The target is a DUF86 domain-containing protein: MGLEIIDKLEMLEEYINNLRELQQHSLEELANDYVLRGAVERYMQVSLECMLDIGEMIISMERIKRPDAYKEIFRTLGENGILPEAFARKLEPAAGFRNVLVHMYAKVDLERLYDNLQKGVEDMELYLEYIARYLAGKED

The starting antibody Fv, with its heavy chain (HC) and light chain (LC) each numbered sequentially: VH: EVQLVESGAEVKKPGSSVKVSCKASGYNFKMASTHWVRQAPGQGLEWMGGIILHRGTTYYAQKFQGRVTITADESTSTAYMELSSLRSEDTAVYYCARQLGGAPARFDVWGQGTTVTVSS VL: QSALTQPASVSGSLGQSVTISCTGTSSNIGGYGRVSWYQQHPGKAPNLMIYEHRRPSGVSNRFSGSKSGNTASLTISGLQAEDEADYYCSSYAGKNIYVFGGGTKLTVL

Modelled complex:
Amino acid sequence: MGLEIIDKLEMLEEYINNLRELQQHSLEELANDYVLRGAVERYMQVSLECMLDIGEMIISMERIKRPDAYKEIFRTLGENGILPEAFARKLEPAAGFRNVLVHMYAKVDLERLYDNLQKGVEDMELYLEYIARYLAGKED
Amino acid sequence: EVQLVESGAEVKKPGSSVKVSCKASGYNFKMASTHWVRQAPGQGLEWMGGIILHRGTTYYAQKFQGRVTITADESTSTAYMELSSLRSEDTAVYYCARQLGGAPARFDVWGQGTTVTVSS
Amino acid sequence: QSALTQPASVSGSLGQSVTISCTGTSSNIGGYGRVSWYQQHPGKAPNLMIYEHRRPSGVSNRFSGSKSGNTASLTISGLQAEDEADYYCSSYAGKNIYVFGGGTKLTVL
């Protein structure tokens, strides 16, 4: 279980690298290039899914009561000391944005997508750091 | 407290081998990777290789392929680096360093360094 | 020879800013972008100062990192005497291989 989570962290790091490259584009470029916009949407989606999957795997590994909804995964990690509670609260909207990306037929608000790209990658990196430190601090 | 503590200094003759140990404490050794970096006098840092314990695999810099062997003992939380066929150019300080799982390219905890002197 | 190219030395006056470059290739910095920076004082082990654009806990906000294409940069603002040290960049080079730059000696004037 812990080893599978490390493999997911490595996947997340690769997705984040792609998002960092995509961050270098302007809002105007995003507005005028549907291929670029599609790439941003896709990499945002798979990154958020990876983060939620990691959270669920930790919840299972620690035998914590599984939340009723996917959107509660970050809160559950915060309540159980795996993430700082303030950071976990900051991440809660990301689960909602993942649902928007999954359920919308390319009708995501462009300004919202851009804002999440520019501001969200740092939070993804911090999540990866907290999870890696948590796993390294655990005894078998 | 997270620590890496290396074995003591060594003086070796050319053609022999050296085995340096690196004992980890304060963290789950199995969930991190341990790497070896050397520094010859007046020179820069040189990555030699590492062991990714949870995958059971080792990786070596091309320059050291065939001469370096990196191993680990989970029961004692200790990594080892063995360098064979020593030459005077292998005189250096040998560091072990931790890399957290899922966070490549950063070595956040270092041992104190082991001086290996190769002389006739 | 080092896989990553750094200037051999840089200097700056107290209170000024200095930037140290680290140039690689598309096979490391350009392709993966996972660059870290280490400070080493004489006789001491290296100390992680920057990984990508982030600072570990306890590292002064005077240190910052950036990357463009194949080149990463470490910027140290408000130079202080204790900043005088050797600085190394490191990068992931794929296939679990890591590389270091040749190092840069920073002199504070």

All structures and binding effects here are computed predictions, not measurements.

With HC D108W and LC Y51F, binding is predicted to be far poorer than for the starting design, which remains our working design. HC D108 forms a salt bridge with target R133, and LC Y51 hydrogen-bonds to target E129. The mutations remove the charge and the hydroxyl behind those bonds. Either loss could matter, but the variant has no reliable pose to inspect.

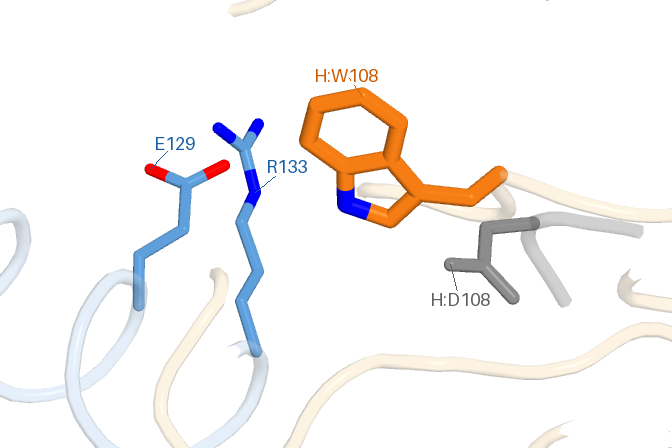
HC D108W near target E129 and R133, with the old side chain gray, the new one orange and target residues blue. Only one of the repeated predictions is pictured each time, with dashes for its possible hydrogen bonds; the description keeps to bonds found in a majority of the models.

Given HC H54L and HC L100F, predicted affinity falls sharply. In the working design, HC H54 rests against target L3 and I6, and HC L100 against target R133. Leucine looks reasonable beside two hydrophobic residues, and phenylalanine can stack on arginine, yet the model cannot place this variant with confidence. The old contacts alone don't explain why.

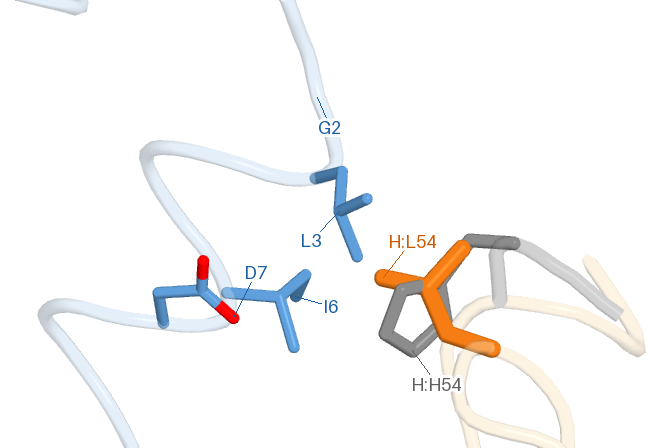
HC H54L beside target G2, L3, I6 and D7.

The design bearing HC R55Y, HC G101H and LC R54I far outperforms the working design in the prediction, and replaces it. HC G101 only grazed the target, whereas histidine lies against target I6 and E10 and hydrogen-bonds to the latter. HC Y55 trades arginine's salt bridges with target D7 and E10 for a hydrogen bond to D7 and packing against E10.

LC I54 gives up contact with target L126 and a salt bridge to E129, and just brushes E122. Elsewhere, HC Y27 and L100 gain contact with target A136 and A132 respectively, and the HC G102 backbone bonds to target E13. A closer HC fit may outweigh the lost charge pairs, though no single mutation can take the credit.

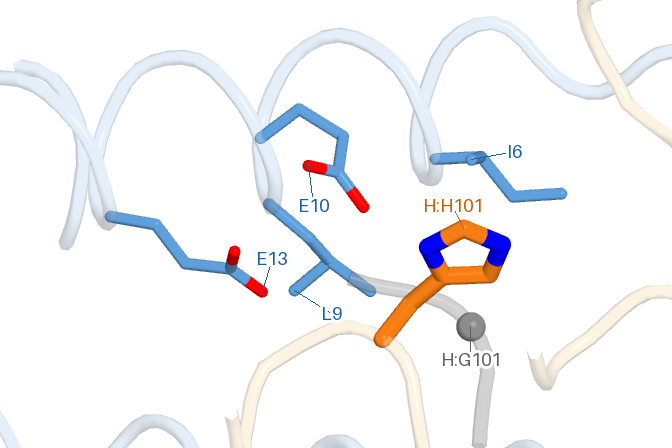
HC G101H with target I6, L9, E10 and E13.

Per the model, LC Y51V probably lowers affinity. This framework tyrosine hydrogen-bonds to target E125 in the current working design, while valine makes no lasting contact. LC E52 also ends up near target E125, putting two negative charges together. Valine seems too short and nonpolar to stand in for tyrosine.

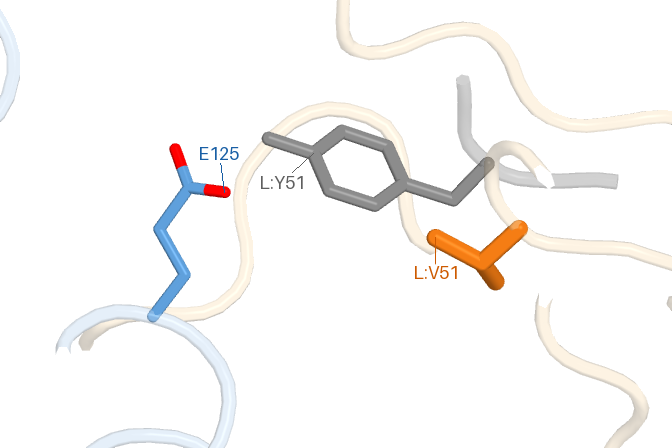
LC Y51V and target E125.

If HC P104Y and HC R106Y are made, binding is expected to be much poorer. HC P104 sits against target E13, a contact its replacement loses. HC Y106 hydrogen-bonds to target E129 and R133 in place of arginine's salt bridge to E129. Contacts from HC Y27, HC G102 and LC Y51 also disappear, suggesting that the two rings unsettle the interface beyond their own loop.

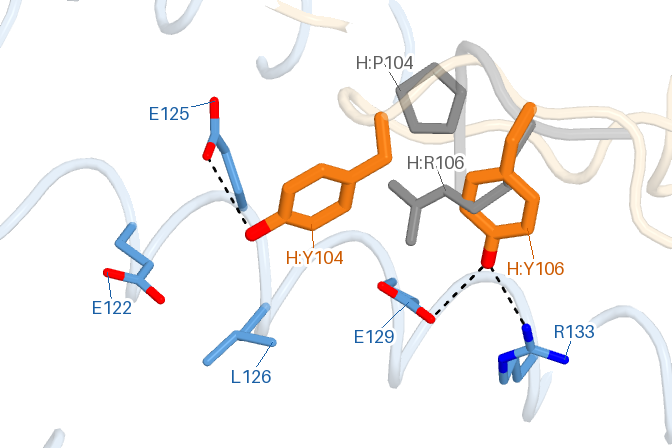
HC P104Y and R106Y near target E125, E129 and R133, with the old binder laid onto the new pose.

With HC G26N, HC Y27L and HC L100T, computed affinity drops steeply. HC G26 has no steady contact, but HC Y27 leans on target A136, and HC L100 on target A132 and R133. Smaller side chains may cover this helix less well, and losing glycine may restrict the loop. Without a dependable pose, both remain guesses.

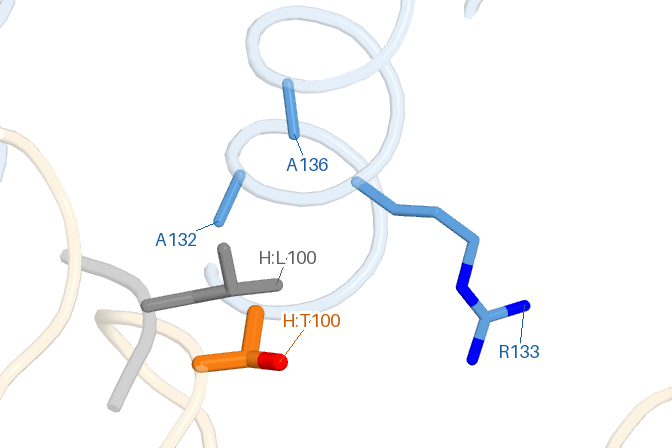
HC L100T beside target A132, R133 and A136.

The design carrying HC L100Y, HC P104E and LC Y32L is predicted to fall far short of the working design, and has no trustworthy pose. HC L100 normally meets target A132 and R133, while LC Y32 only skims target E21. HC P104 lies against target E13, so a glutamate there could be repelled, although the other mutations may share the blame.

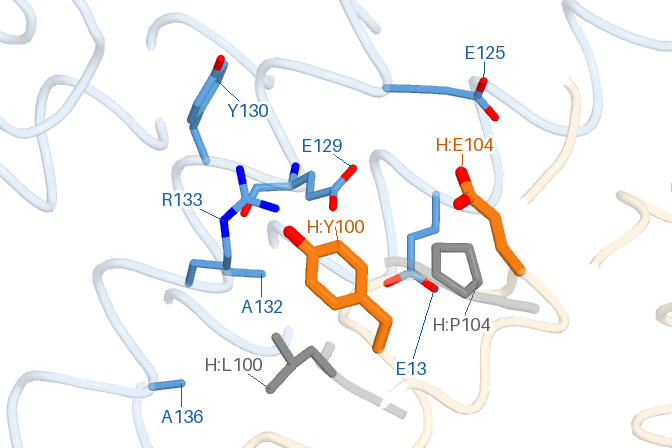
HC L100Y and P104E near target E13, A132 and R133, with the variant laid onto the earlier design's pose.

According to the model, combining HC G102V, LC Y51F and LC I54R greatly lowers affinity. The arginine restores a starting residue where isoleucine hardly reaches the target, but phenylalanine cannot keep LC Y51's hydrogen bond to target E125. Valine also adds a branched side chain where the HC G102 backbone bonds to target E13. Crowding is plausible, though the pose is too uncertain to show it.

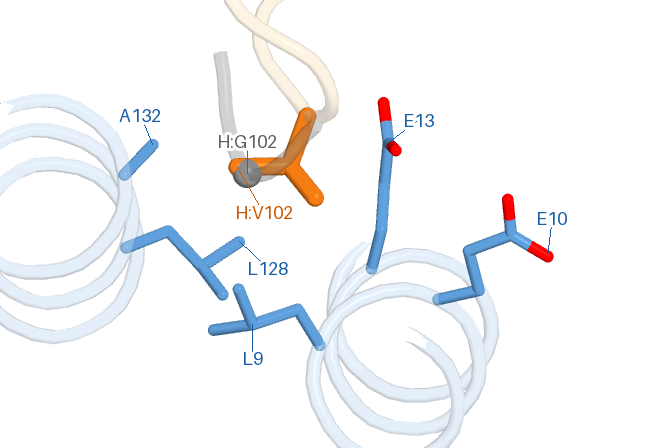
HC G102V among target L9, E10, E13, L128 and A132.

If LC Y32T is made, binding is predicted to be better, and this becomes the working design. Where tyrosine only grazed target E21, threonine settles against target R20 and E21, with a backbone hydrogen bond to R20. Its neighbours join in: the LC G33 backbone also bonds to target R20, and LC R34 contacts that residue while forming a salt bridge with target E13. HC G102 loses its bond to that glutamate. The smaller side chain apparently lets the LC loop move closer.

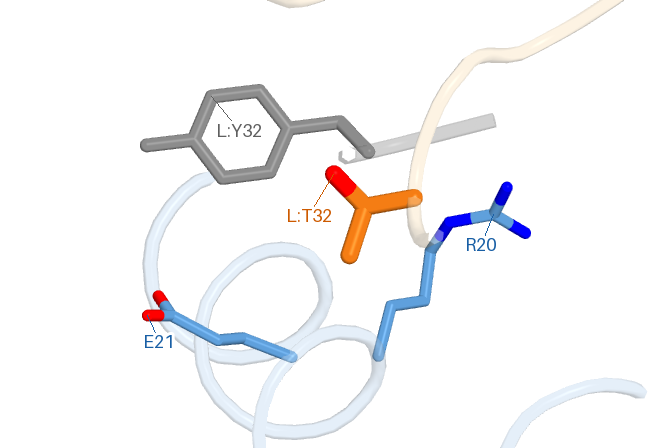
LC Y32T with target R20 and E21.

With HC G102R and LC Y51S, affinity is expected to decrease. HC R102 gains a salt bridge with target E10 and a backbone bond to target E13, but LC S51 loses tyrosine's bond to target E125. Other contacts shuffle: HC A103 gains a backbone bond to target E13, HC Y27 and M31 leave target A136, and LC G33 releases target R20. The gains seemingly fail to cover the losses.

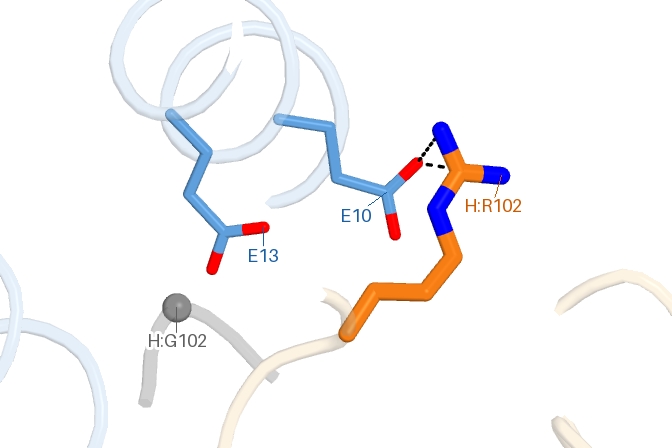
HC G102R near target E10 and E13, with the old binder laid onto the new pose.

The design bearing LC Y51K underperforms the working design in the model. Lysine exchanges the hydrogen bond to target E125 for a salt bridge with target E129, and HC Y27 loses contact with target A136. A positive charge looks natural beside these glutamates, but together with the valine result, this suggests that tyrosine's shape matters more than charge here.

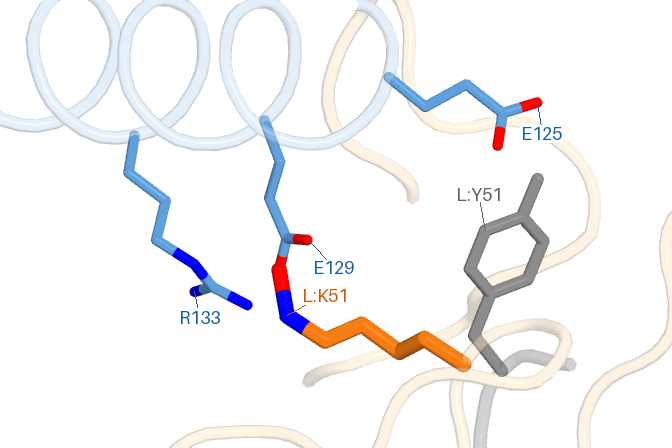
LC Y51K beside target E125, E129 and R133.

Per the model, HC A103L with LC I54R probably boosts affinity, and both enter the working design. HC A103 made no consistent contact, whereas leucine reaches target L128, E129 and A132. LC R54 swaps isoleucine's packing against target E122 and L126 for salt bridges with E125 and E129.

HC L100 also gains contact with target A136 and the HC G102 backbone bonds to target E10, while LC Y51 loses its hydrogen bond. Both mutations make chemical sense, one covering nonpolar surface and the other pairing charges, but their contributions cannot be separated.

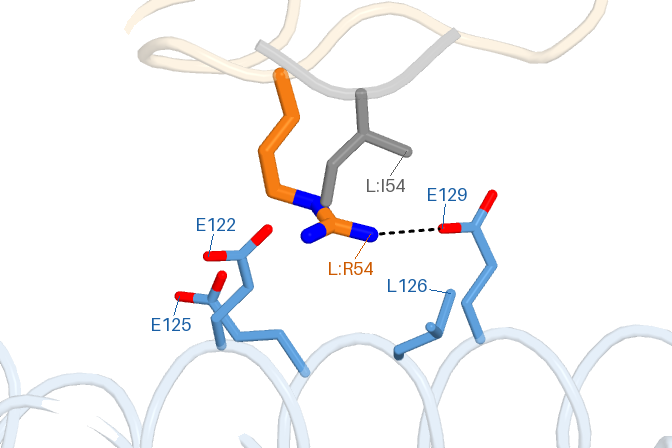
LC I54R with target E122, E125, L126 and E129.

If HC L103Y, LC T32Q and LC R34N are made, modelled binding is far poorer, with no convincing pose. LC R34 now forms salt bridges with target E13 and E14, which neutral asparagine cannot retain. Larger side chains might also disturb HC L103's fit against target L128, E129 and A132, or LC T32's against target N17 and E21.

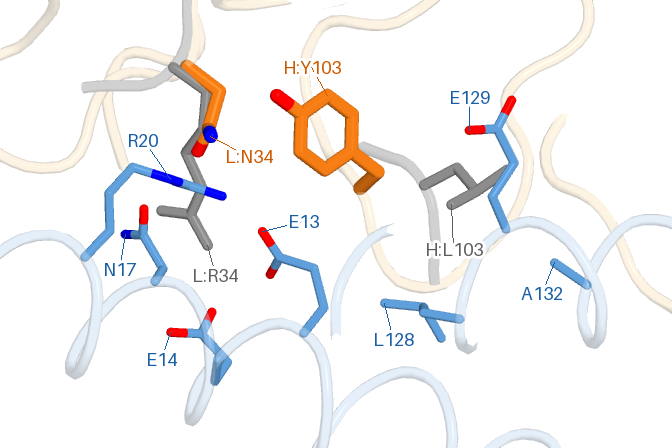
LC R34N and HC L103Y near target E13, E14, L128 and A132, with the variant laid onto the earlier design's pose.

Given HC M31S and HC L103K, affinity is predicted to decrease greatly. HC M31 nestles against target I6, L135 and A136, and HC L103 against target L128, E129 and A132. Serine would shrink one hydrophobic contact and lysine would bring a charge into the other. That is a plausible cause, though the model settles on no clear pose.

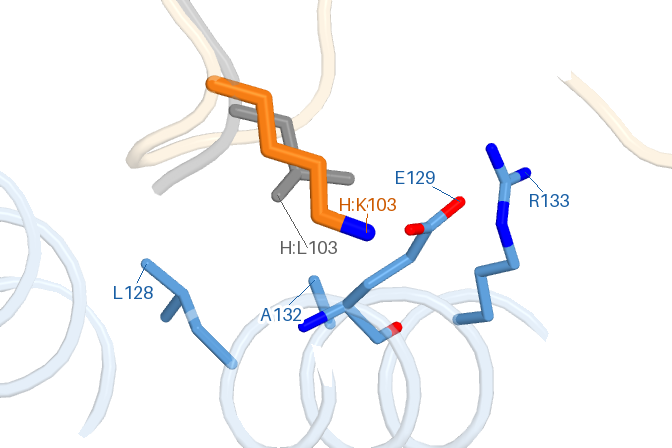
HC L103K near target L128, E129, A132 and R133, with the variant laid onto the earlier design's pose.

The best design of the series carries HC R55Y, HC G101H, HC A103L and LC Y32T, with LC R54 back as it began. Its interface is confidently modelled, and it is predicted to bind far better than the start.

Its sequence: VH: EVQLVESGAEVKKPGSSVKVSCKASGYNFKMASTHWVRQAPGQGLEWMGGIILHYGTTYYAQKFQGRVTITADESTSTAYMELSSLRSEDTAVYYCARQLHGLPARFDVWGQGTTVTVSS VL: QSALTQPASVSGSLGQSVTISCTGTSSNIGGTGRVSWYQQHPGKAPNLMIYEHRRPSGVSNRFSGSKSGNTASLTISGLQAEDEADYYCSSYAGKNIYVFGGGTKLTVL

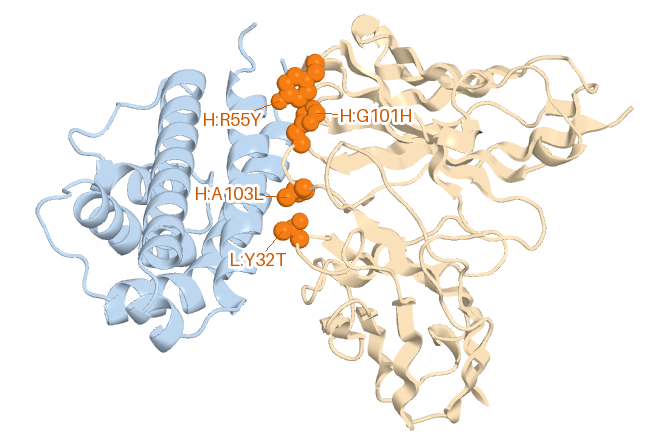
The whole final complex, with the target pale blue, the binder pale orange and side chains that differ from the start as orange spheres.

For this largely helical site, the predictions favor hydrophobic side chains at HC M31, L100 and L103, covering target I6, L128, A132, L135 and A136. They favor rings that can hydrogen-bond at HC H54, Y55 and H101, facing target D7 and E10, while HC Y27 and N28 hold the helix end at target A136.

The favored charge pairs are LC R34 with target E13 and E14, LC R54 with target E125 and E129, and HC D108 with target R133. Single mutations give the clearest evidence: compact threonine is preferred over tyrosine at LC 32, and tyrosine over valine or lysine at LC 51.

The predictions discourage enlarging HC G102, replacing HC L100 or P104, or putting tyrosine or lysine at HC 103, although those mutations appear only in combinations. They also caution against adding positive charge merely because the target is acidic, since a new salt bridge can come with lost contacts elsewhere.